Tuning a nanobody against a UPF0033 domain-containing protein

The target was a UPF0033 domain-containing protein from Alphaproteobacteria.

Target sequence: MTQIPSFDYRGLKCPLPVLKARRALSQLTAGQEAEFLADDPASPLDMSHFCEAEGHHLASSDEVDGYFVYHIIKGDKA

Starting nanobody, numbered sequentially rather than by an antibody scheme: QVQLVESGGGLVQAGGSLRLSCAASGSISFVLEEGWYRQAPGKQRELVATISFAGPTKYADSVKGRFTISRDNAKNTVYLQMNSLKPEDTAVYYCRHIIYDDEDPYDYWGQGTQVTVSS

Modelled complex:
């Protein structure tokens, strides 16, 4: 059983969650999934735009009790 | 290590148009925000327009409906289309970029370009 990596960026403000997510995804191979937590209100738009711009797939985006949980699948271009 | 090169300023009659360009070169990692500011003689530098990483734009009330900020990421260039120019738009216009190197933000400014609007 392979667990996906999870990164907690709660407490960080724009653009740090995106910058850290970009670094984390750079360590993965295409098709691998990672989970990211953030509570900055800007993060839903930032994460969506980041994935589109760099060719990743934003598989899910959920709001949970004051923060967000993102699942991102690394794309081929990054 | 980023250089900003501005162009497009000049003298124009009231009611005319100008398009400013700001080309960025060097080690461009993550551009958080690109924008235009202006300073008239004896006044403080003021925001004219910005465009954020995620797309939202912001304009000073005095230029809304007349000025449009846009960018071409392939050319690392940001533009300011200035229409319906008025004498009160006369100022030195500065390009500003907020660019992250890793997790450290850096604030870059161009040298400024003069825009003069004659009545």
């Amino acid at each position: 059983m392979t667990q996906i990596p999870s990164f907690d960026y709660r407490g960080l403000k724009c653009p740090l969650p995106v910058l850290k997510a970009r670094r984390a995804l750079s360590q993965l191979t295409a098709g691998q999934e990672a989970e990211f937590l953030a509570d900055d209100p800007a993060s839903p738009l930032d994460m969506s735009h980041f994935c589109e711009a760099e060719g990743h797939h934003l598989a899910s985006s959920d709001e949970v009790d004051g923060y967000f949980v993102y699942h991102i699948i690394k794309g081929d271009k990054a | 290590q980023v250089q900003l090169v501005e162009s497009g300023g000049g003298l124009v009659q009231a009611g005319g148009s100008l398009r400013l360009s700001c080309a960025a070169s060097g080690s461009i990692s993550f551009v958080l925000e690109e924008g235009w500011y202006r300073q008239a003689p004896g006044k403080q530098r003021e925001l004219v327009a910005t465009i954020s990483f995620a797309g939202p734009t912001k304009y000073a009330d005095s230029v809304k409906g007349r000025f449009t900020i846009s960018r071409d990421n392939a050319k690392n260039t940001v533009y300011l289309q200035m229409n319906s120019l008025k004498p009160e738009d006369t100022a030195v216009y500065y390009c500003r970029h907020i660019i992250y190197d890793d997790e450290d933000p850096y604030d870059y400014w161009g040298q400024g370009t003069q825009v003069t609007v004659s009545s």

Every structure and binding outcome here was computed, not measured in an experiment.

The first step was A54H, in the nanobody's CDR2, where the alanine rested against the target's L45. The replacement was predicted to impair binding, and the starting design remained the reference, the best design so far. The variant could not be placed reliably on the target, possibly because a histidine ring needed more room than the site offered.

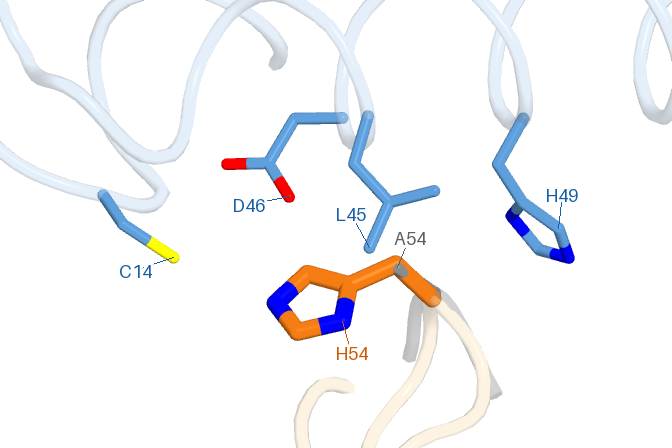
A54H beside target residues C14, L45, D46 and H49, with the old side chain gray, the new one orange and the target's residues blue. Throughout, dashed lines are the polar contacts of just the one model drawn; the text follows the consensus of the predictions, so the two can differ.

Step two, A54G, removed the methyl group from that same alanine next to L45. The modelled interaction got weaker. Glycine lost the L45 contact and only grazed the target's H49, suggesting that the methyl supplied useful packing or steadied the loop.

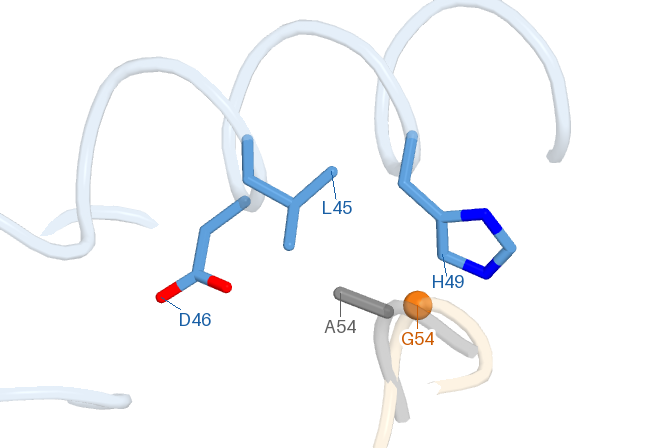
A54G with target residues L45, D46 and H49.

Step three was S52R/E103Y. S52 in CDR2 had no consistent contact, while E103 in CDR3 lay against the target's L16 and K20, forming a salt bridge with the lysine. The pair was expected to help and became the reference. Y103 gave up the salt bridge but covered L19 as well as L16 and K20, R52 just brushed the target's C14, and the binder's A54 gained contact with H49. An aromatic ring plausibly suited the leucines and the lysine's hydrocarbon stem, although neither replacement was tried alone.

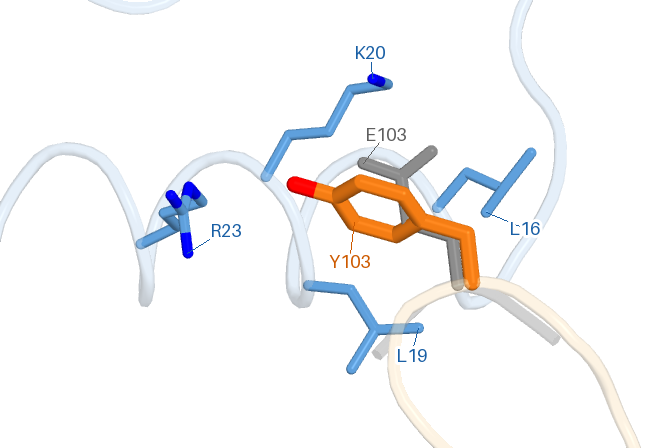
E103Y with target residues L16, L19, K20 and R23.

Next came S29K/L32I/D102I. In CDR1, S29 skimmed the target's R22 and L32 sat against P15, while D102 in CDR3 had only slight contact with L19. The combination was predicted to be very harmful, and no dependable bound structure emerged. Adding a positive charge and removing a negative one near the target's R22 and R23 may have been unfavorable, but the change of shape at position 32 could also have mattered.

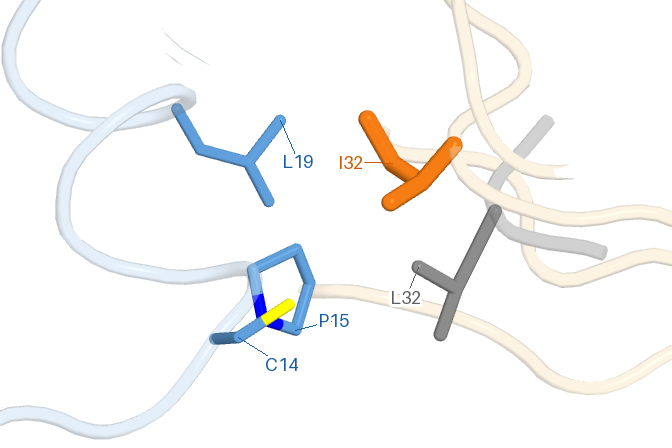
L32I with target residues C14, P15 and L19.

Step five, S29T/A54P/Y103E, changed the serine near the target's R22, the alanine against L45 and H49, and the tyrosine across L16, L19 and K20. The modelled interaction became far weaker, leaving the nanobody's position uncertain. Proline may have distorted CDR2, and the return to glutamate presumably gave up the tyrosine's broader packing.

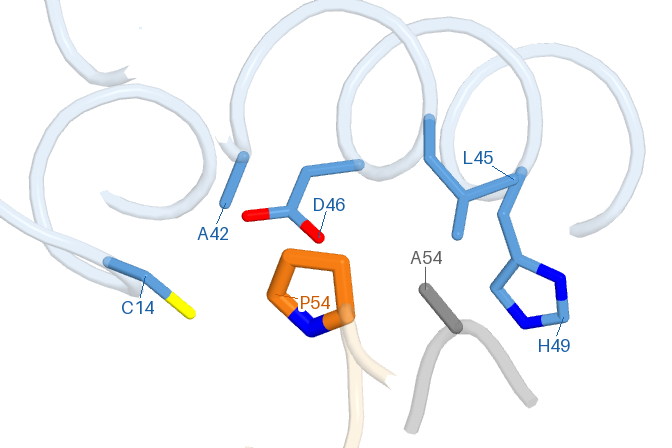
A54P, overlaid on the earlier design's pose, with target residues L45, D46 and H49.

In step six, F30W/L32F/Y100R replaced the binder residues gathered around the target's P15. F30 in CDR1 also touched V18 and L19, and Y100 in CDR3 also touched L19. These replacements were expected to hurt badly. With no trustworthy placement, the cause was unclear, though larger rings might have crowded CDR1 and arginine brought a charge to a nonpolar patch.

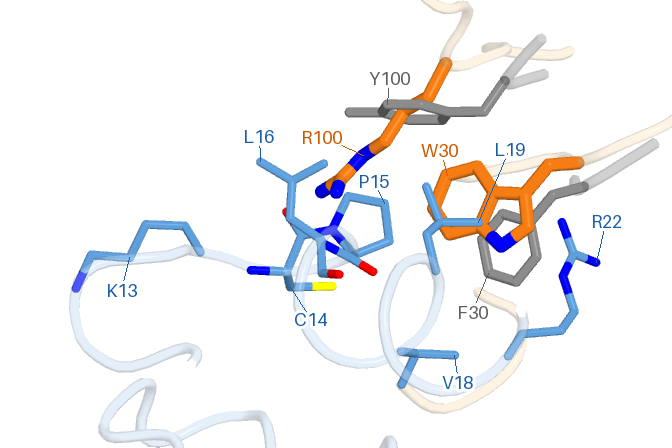
F30W/Y100R, overlaid on the earlier design's pose, with target residues P15, V18, L19 and R22.

Step seven made the single replacement A54Y, where alanine met the target's L45 and H49. It was predicted to impair binding severely, and the complex could not be modelled with confidence. Taken with histidine and glycine, tyrosine suggested a site that favored a methyl group but had little space for a ring.

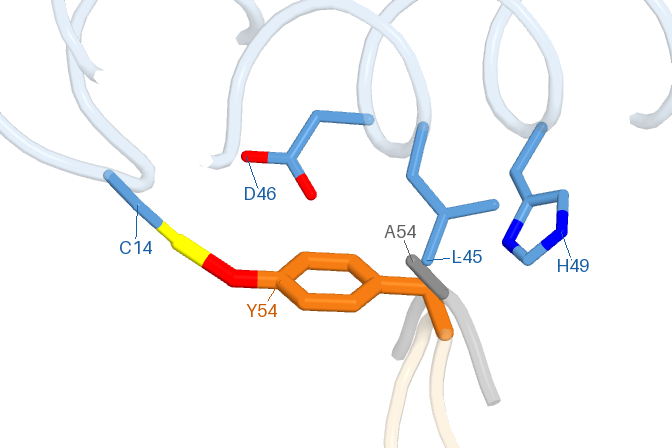
A54Y with target residues C14, L45, D46 and H49.

Step eight was F30V/R52Y/A54L. F30 lay on the target's P15, V18 and L19, R52 scarcely reached C14, and A54 adjoined L45 and H49. The result was a much weaker modelled interaction with no settled geometry. Valine may have been too short to stand in for phenylalanine and leucine too large for alanine's place, but the individual effects could not be separated.

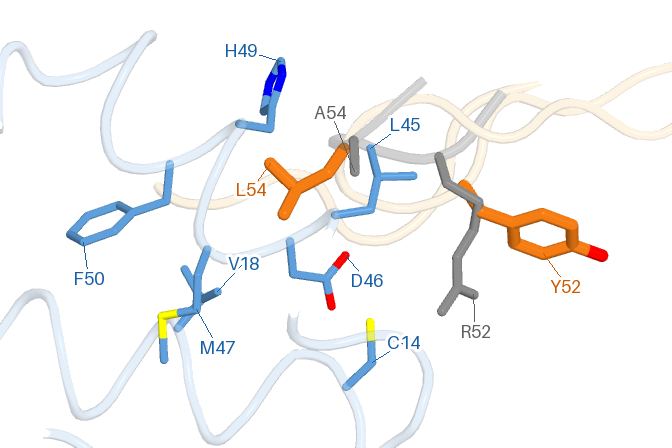
R52Y/A54L, overlaid on the earlier design's pose, with target residues C14, L45, D46 and H49.

Step nine, F30M, changed only the phenylalanine covering the target's P15, V18 and L19. This was predicted to be highly harmful, and the new contacts were uncertain. Because methionine is also hydrophobic, the loss suggested that the flat, rigid shape of the ring mattered too.

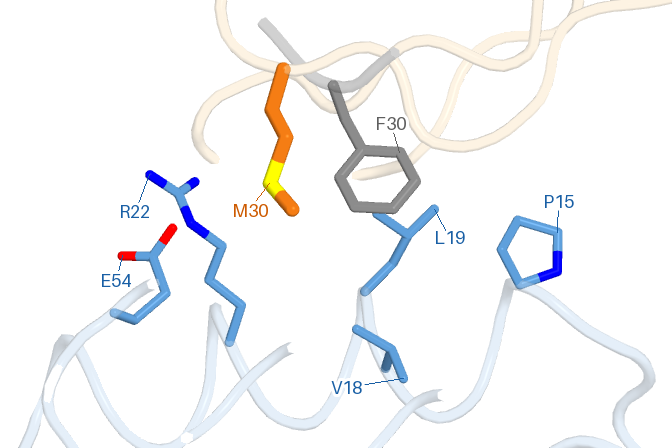
F30M with target residues P15, V18, L19 and R22.

S29Y/F53T followed. S29 was at the edge of the target's R22, whereas F53 in CDR2 pressed against V18, D46 and H49 and made a backbone hydrogen bond to H49. The pair was expected to hurt considerably and gave no convincing bound arrangement. Threonine probably could not fill the ring's space, though added bulk at position 29 may have contributed.

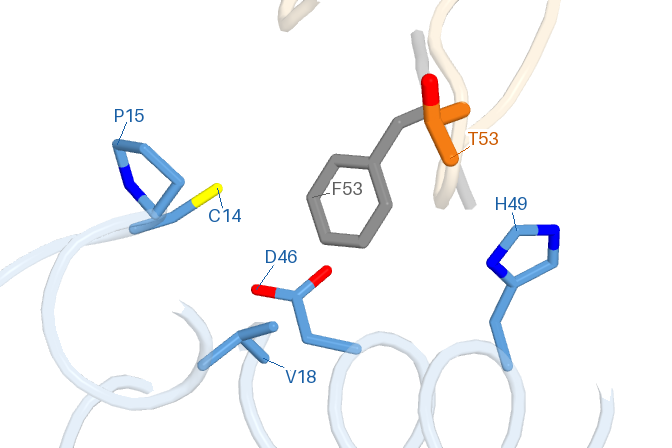
F53T with target residues V18, D46 and H49.

Step eleven, F30Y/Y100F, added a hydroxyl to one ring and took it from another. Both original residues touched the target's P15 and L19, with F30 also reaching V18. The modelled interaction weakened sharply, and the nanobody had no clear placement. A hydroxyl at position 30 might have been costly to bury, or the one at position 100 might have had a role that its contacts did not reveal.

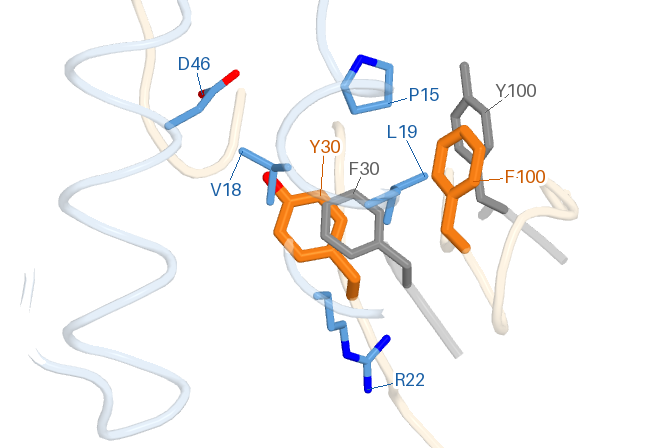
F30Y/Y100F with target residues P15, V18 and L19.

Step twelve was L32T/Y100P/Y103G, at residues that together covered the target's P15, L16, L19 and K20. It was predicted to impair binding greatly. No reliable complex was available to inspect, but the replacements removed much nonpolar surface, and proline and glycine could also have reshaped CDR3.

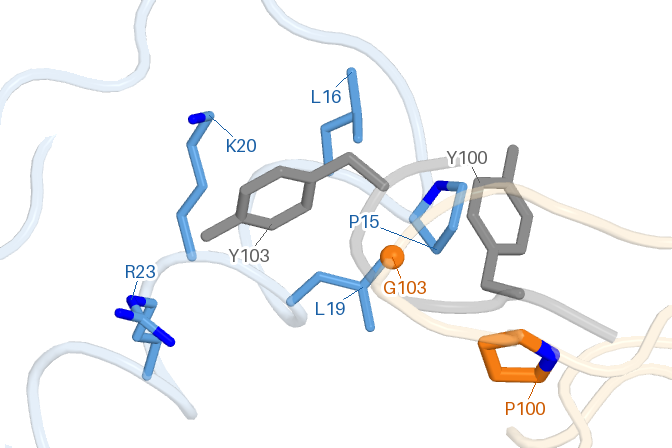
Y100P/Y103G, overlaid on the earlier design's pose, with target residues P15, L16, L19 and K20.

In step thirteen, F30W/Y100W enlarged both rings that shared the target's P15 and L19. This was expected to hurt a great deal, and the binding geometry was unresolved. Aromatic character alone was apparently not enough, perhaps because one or both tryptophans were too bulky.

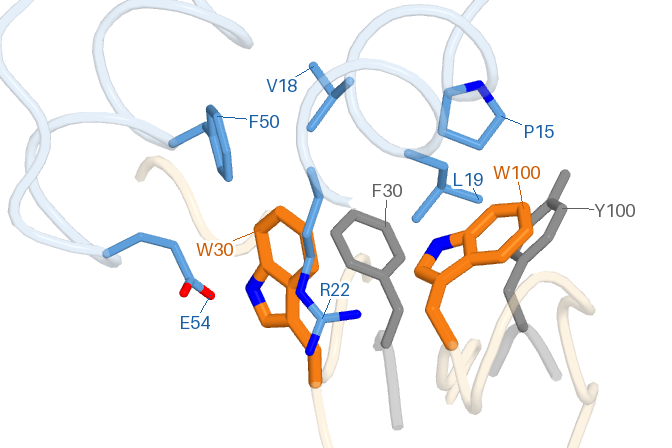
F30W/Y100W with target residues P15, V18, L19 and R22.

Step fourteen was L32W, at a leucine whose only target partner was P15. The modelled interaction got stronger, and the design became the reference, with R52 and Y103 retained. W32 kept P15 and extended to C14 and D46, while the binder's F53 regained a contact with the target's F50 seen in the starting design. The broad indole ring likely helped by spanning the space between the target's loop and the helix carrying D46.

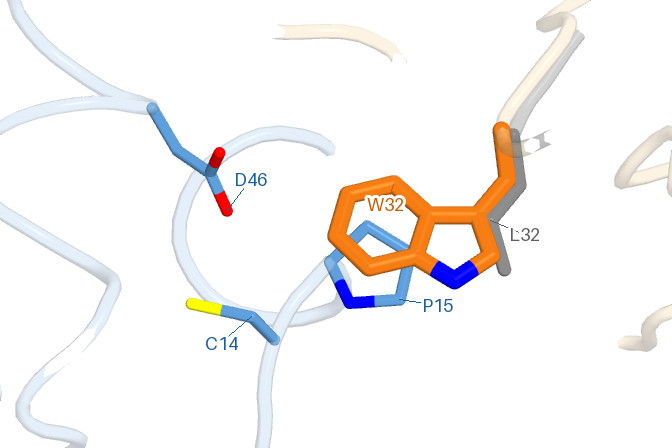
L32W with target residues C14, P15 and D46.

Step fifteen was F30Y/W32Y/F53Y. In the new reference, F30 touched the target's P15, V18, L19 and R22, W32 met C14, P15 and D46, and F53 lay among V18, D46, H49 and F50. The set was predicted to be strongly harmful and yielded no credible placement. F30Y had now appeared in two large losses, making it a suspect, but it was never isolated, and shrinking W32 could also have cost packing.

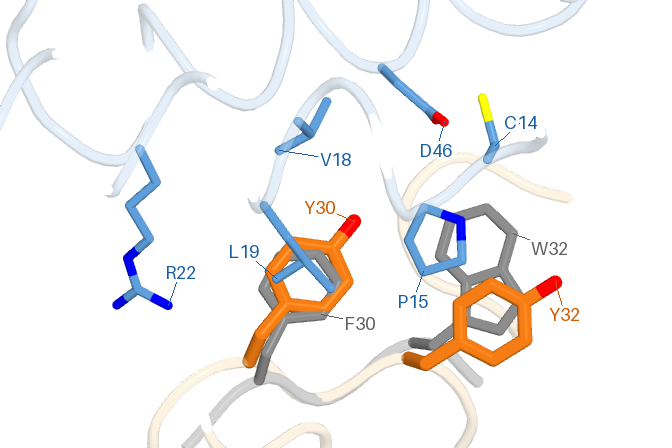
F30Y/W32Y with target residues C14, P15, V18, L19, R22 and D46.

Step sixteen, Y100L, replaced the tyrosine resting on the target's P15 and L19. Modelled binding became far weaker, with no well-defined contacts to examine. As with F30M, a nonpolar chain did not substitute for a ring, perhaps because leucine lacked tyrosine's reach and flat face.

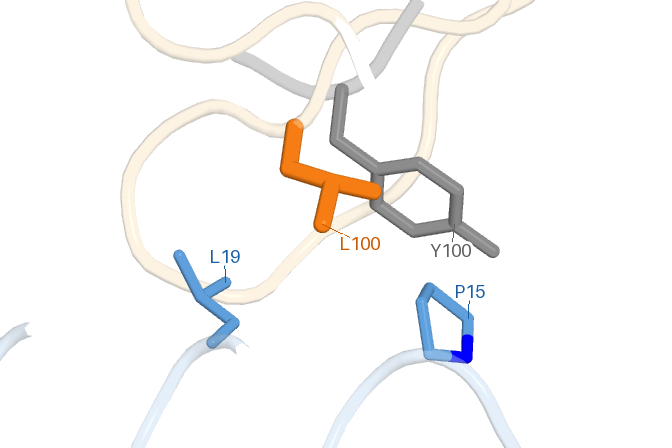
Y100L with target residues P15 and L19.

Step seventeen was S29D/F53Y/K58D. S29 lightly touched the target's R22, F53 sat against V18, D46, H49 and F50, and K58 in CDR2 had no lasting contact. The combination was predicted to improve binding and became the reference. D29 formed a salt bridge with R22. Y53 lost the D46 contact but kept the others, including the backbone hydrogen bond to H49, and D58 found no steady partner. The new charge pair was a plausible source of the gain, though no single replacement could be credited.

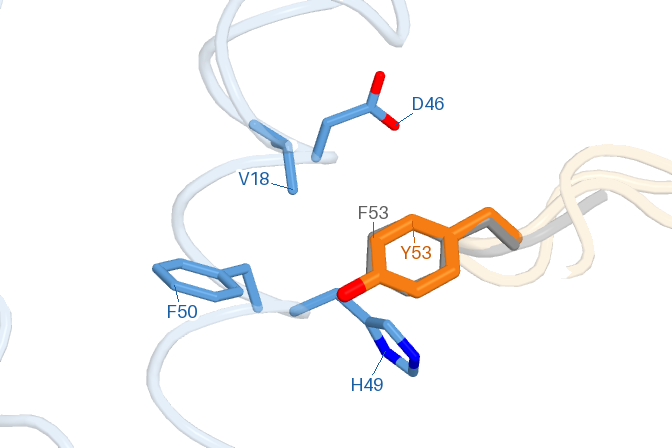
F53Y with target residues V18, D46, H49 and F50.

That design was the best overall, carrying S29D/L32W/S52R/F53Y/K58D/E103Y. Its interface was modelled with confidence, and its predicted binding was far stronger than the starting nanobody's.

Final sequence: QVQLVESGGGLVQAGGSLRLSCAASGSIDFVWEEGWYRQAPGKQRELVATIRYAGPTDYADSVKGRFTISRDNAKNTVYLQMNSLKPEDTAVYYCRHIIYDDYDPYDYWGQGTQVTVSS

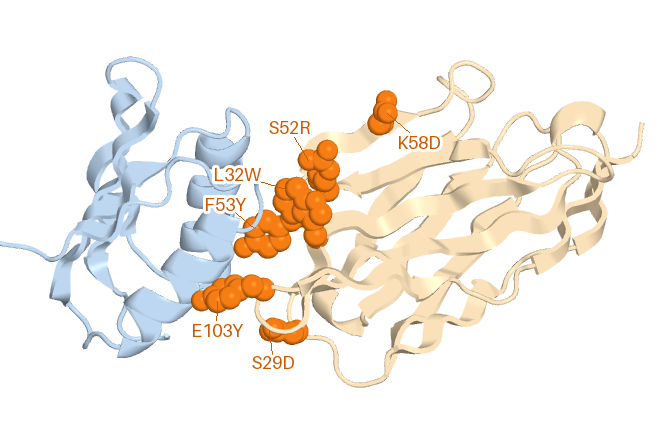
The whole final complex, with the target pale blue, the binder pale orange and side chains that differ from the start as orange spheres.

Against this target, the predictions favored aromatic cover over the nonpolar patch of P15, L16, V18 and L19, supplied by the binder's F30, W32, Y100 and Y103. Single replacements supported the first three, while Y103 arrived alongside R52. Facing the target's helix from L45 to F50, the favored designs had phenylalanine or tyrosine at position 53, a small alanine at 54, and P56, which was never varied. The acidic D29 and D102 paired with the target's R22 and R23, although neither was tested alone.

The predictions argued against trading F30 or Y100 for flexible nonpolar chains, and against glycine or a ring at position 54. With less certainty, since these came in combinations, they also disfavored larger rings at 30 and 100, a small residue at 53, and a more positive binder surface opposite the target's arginines.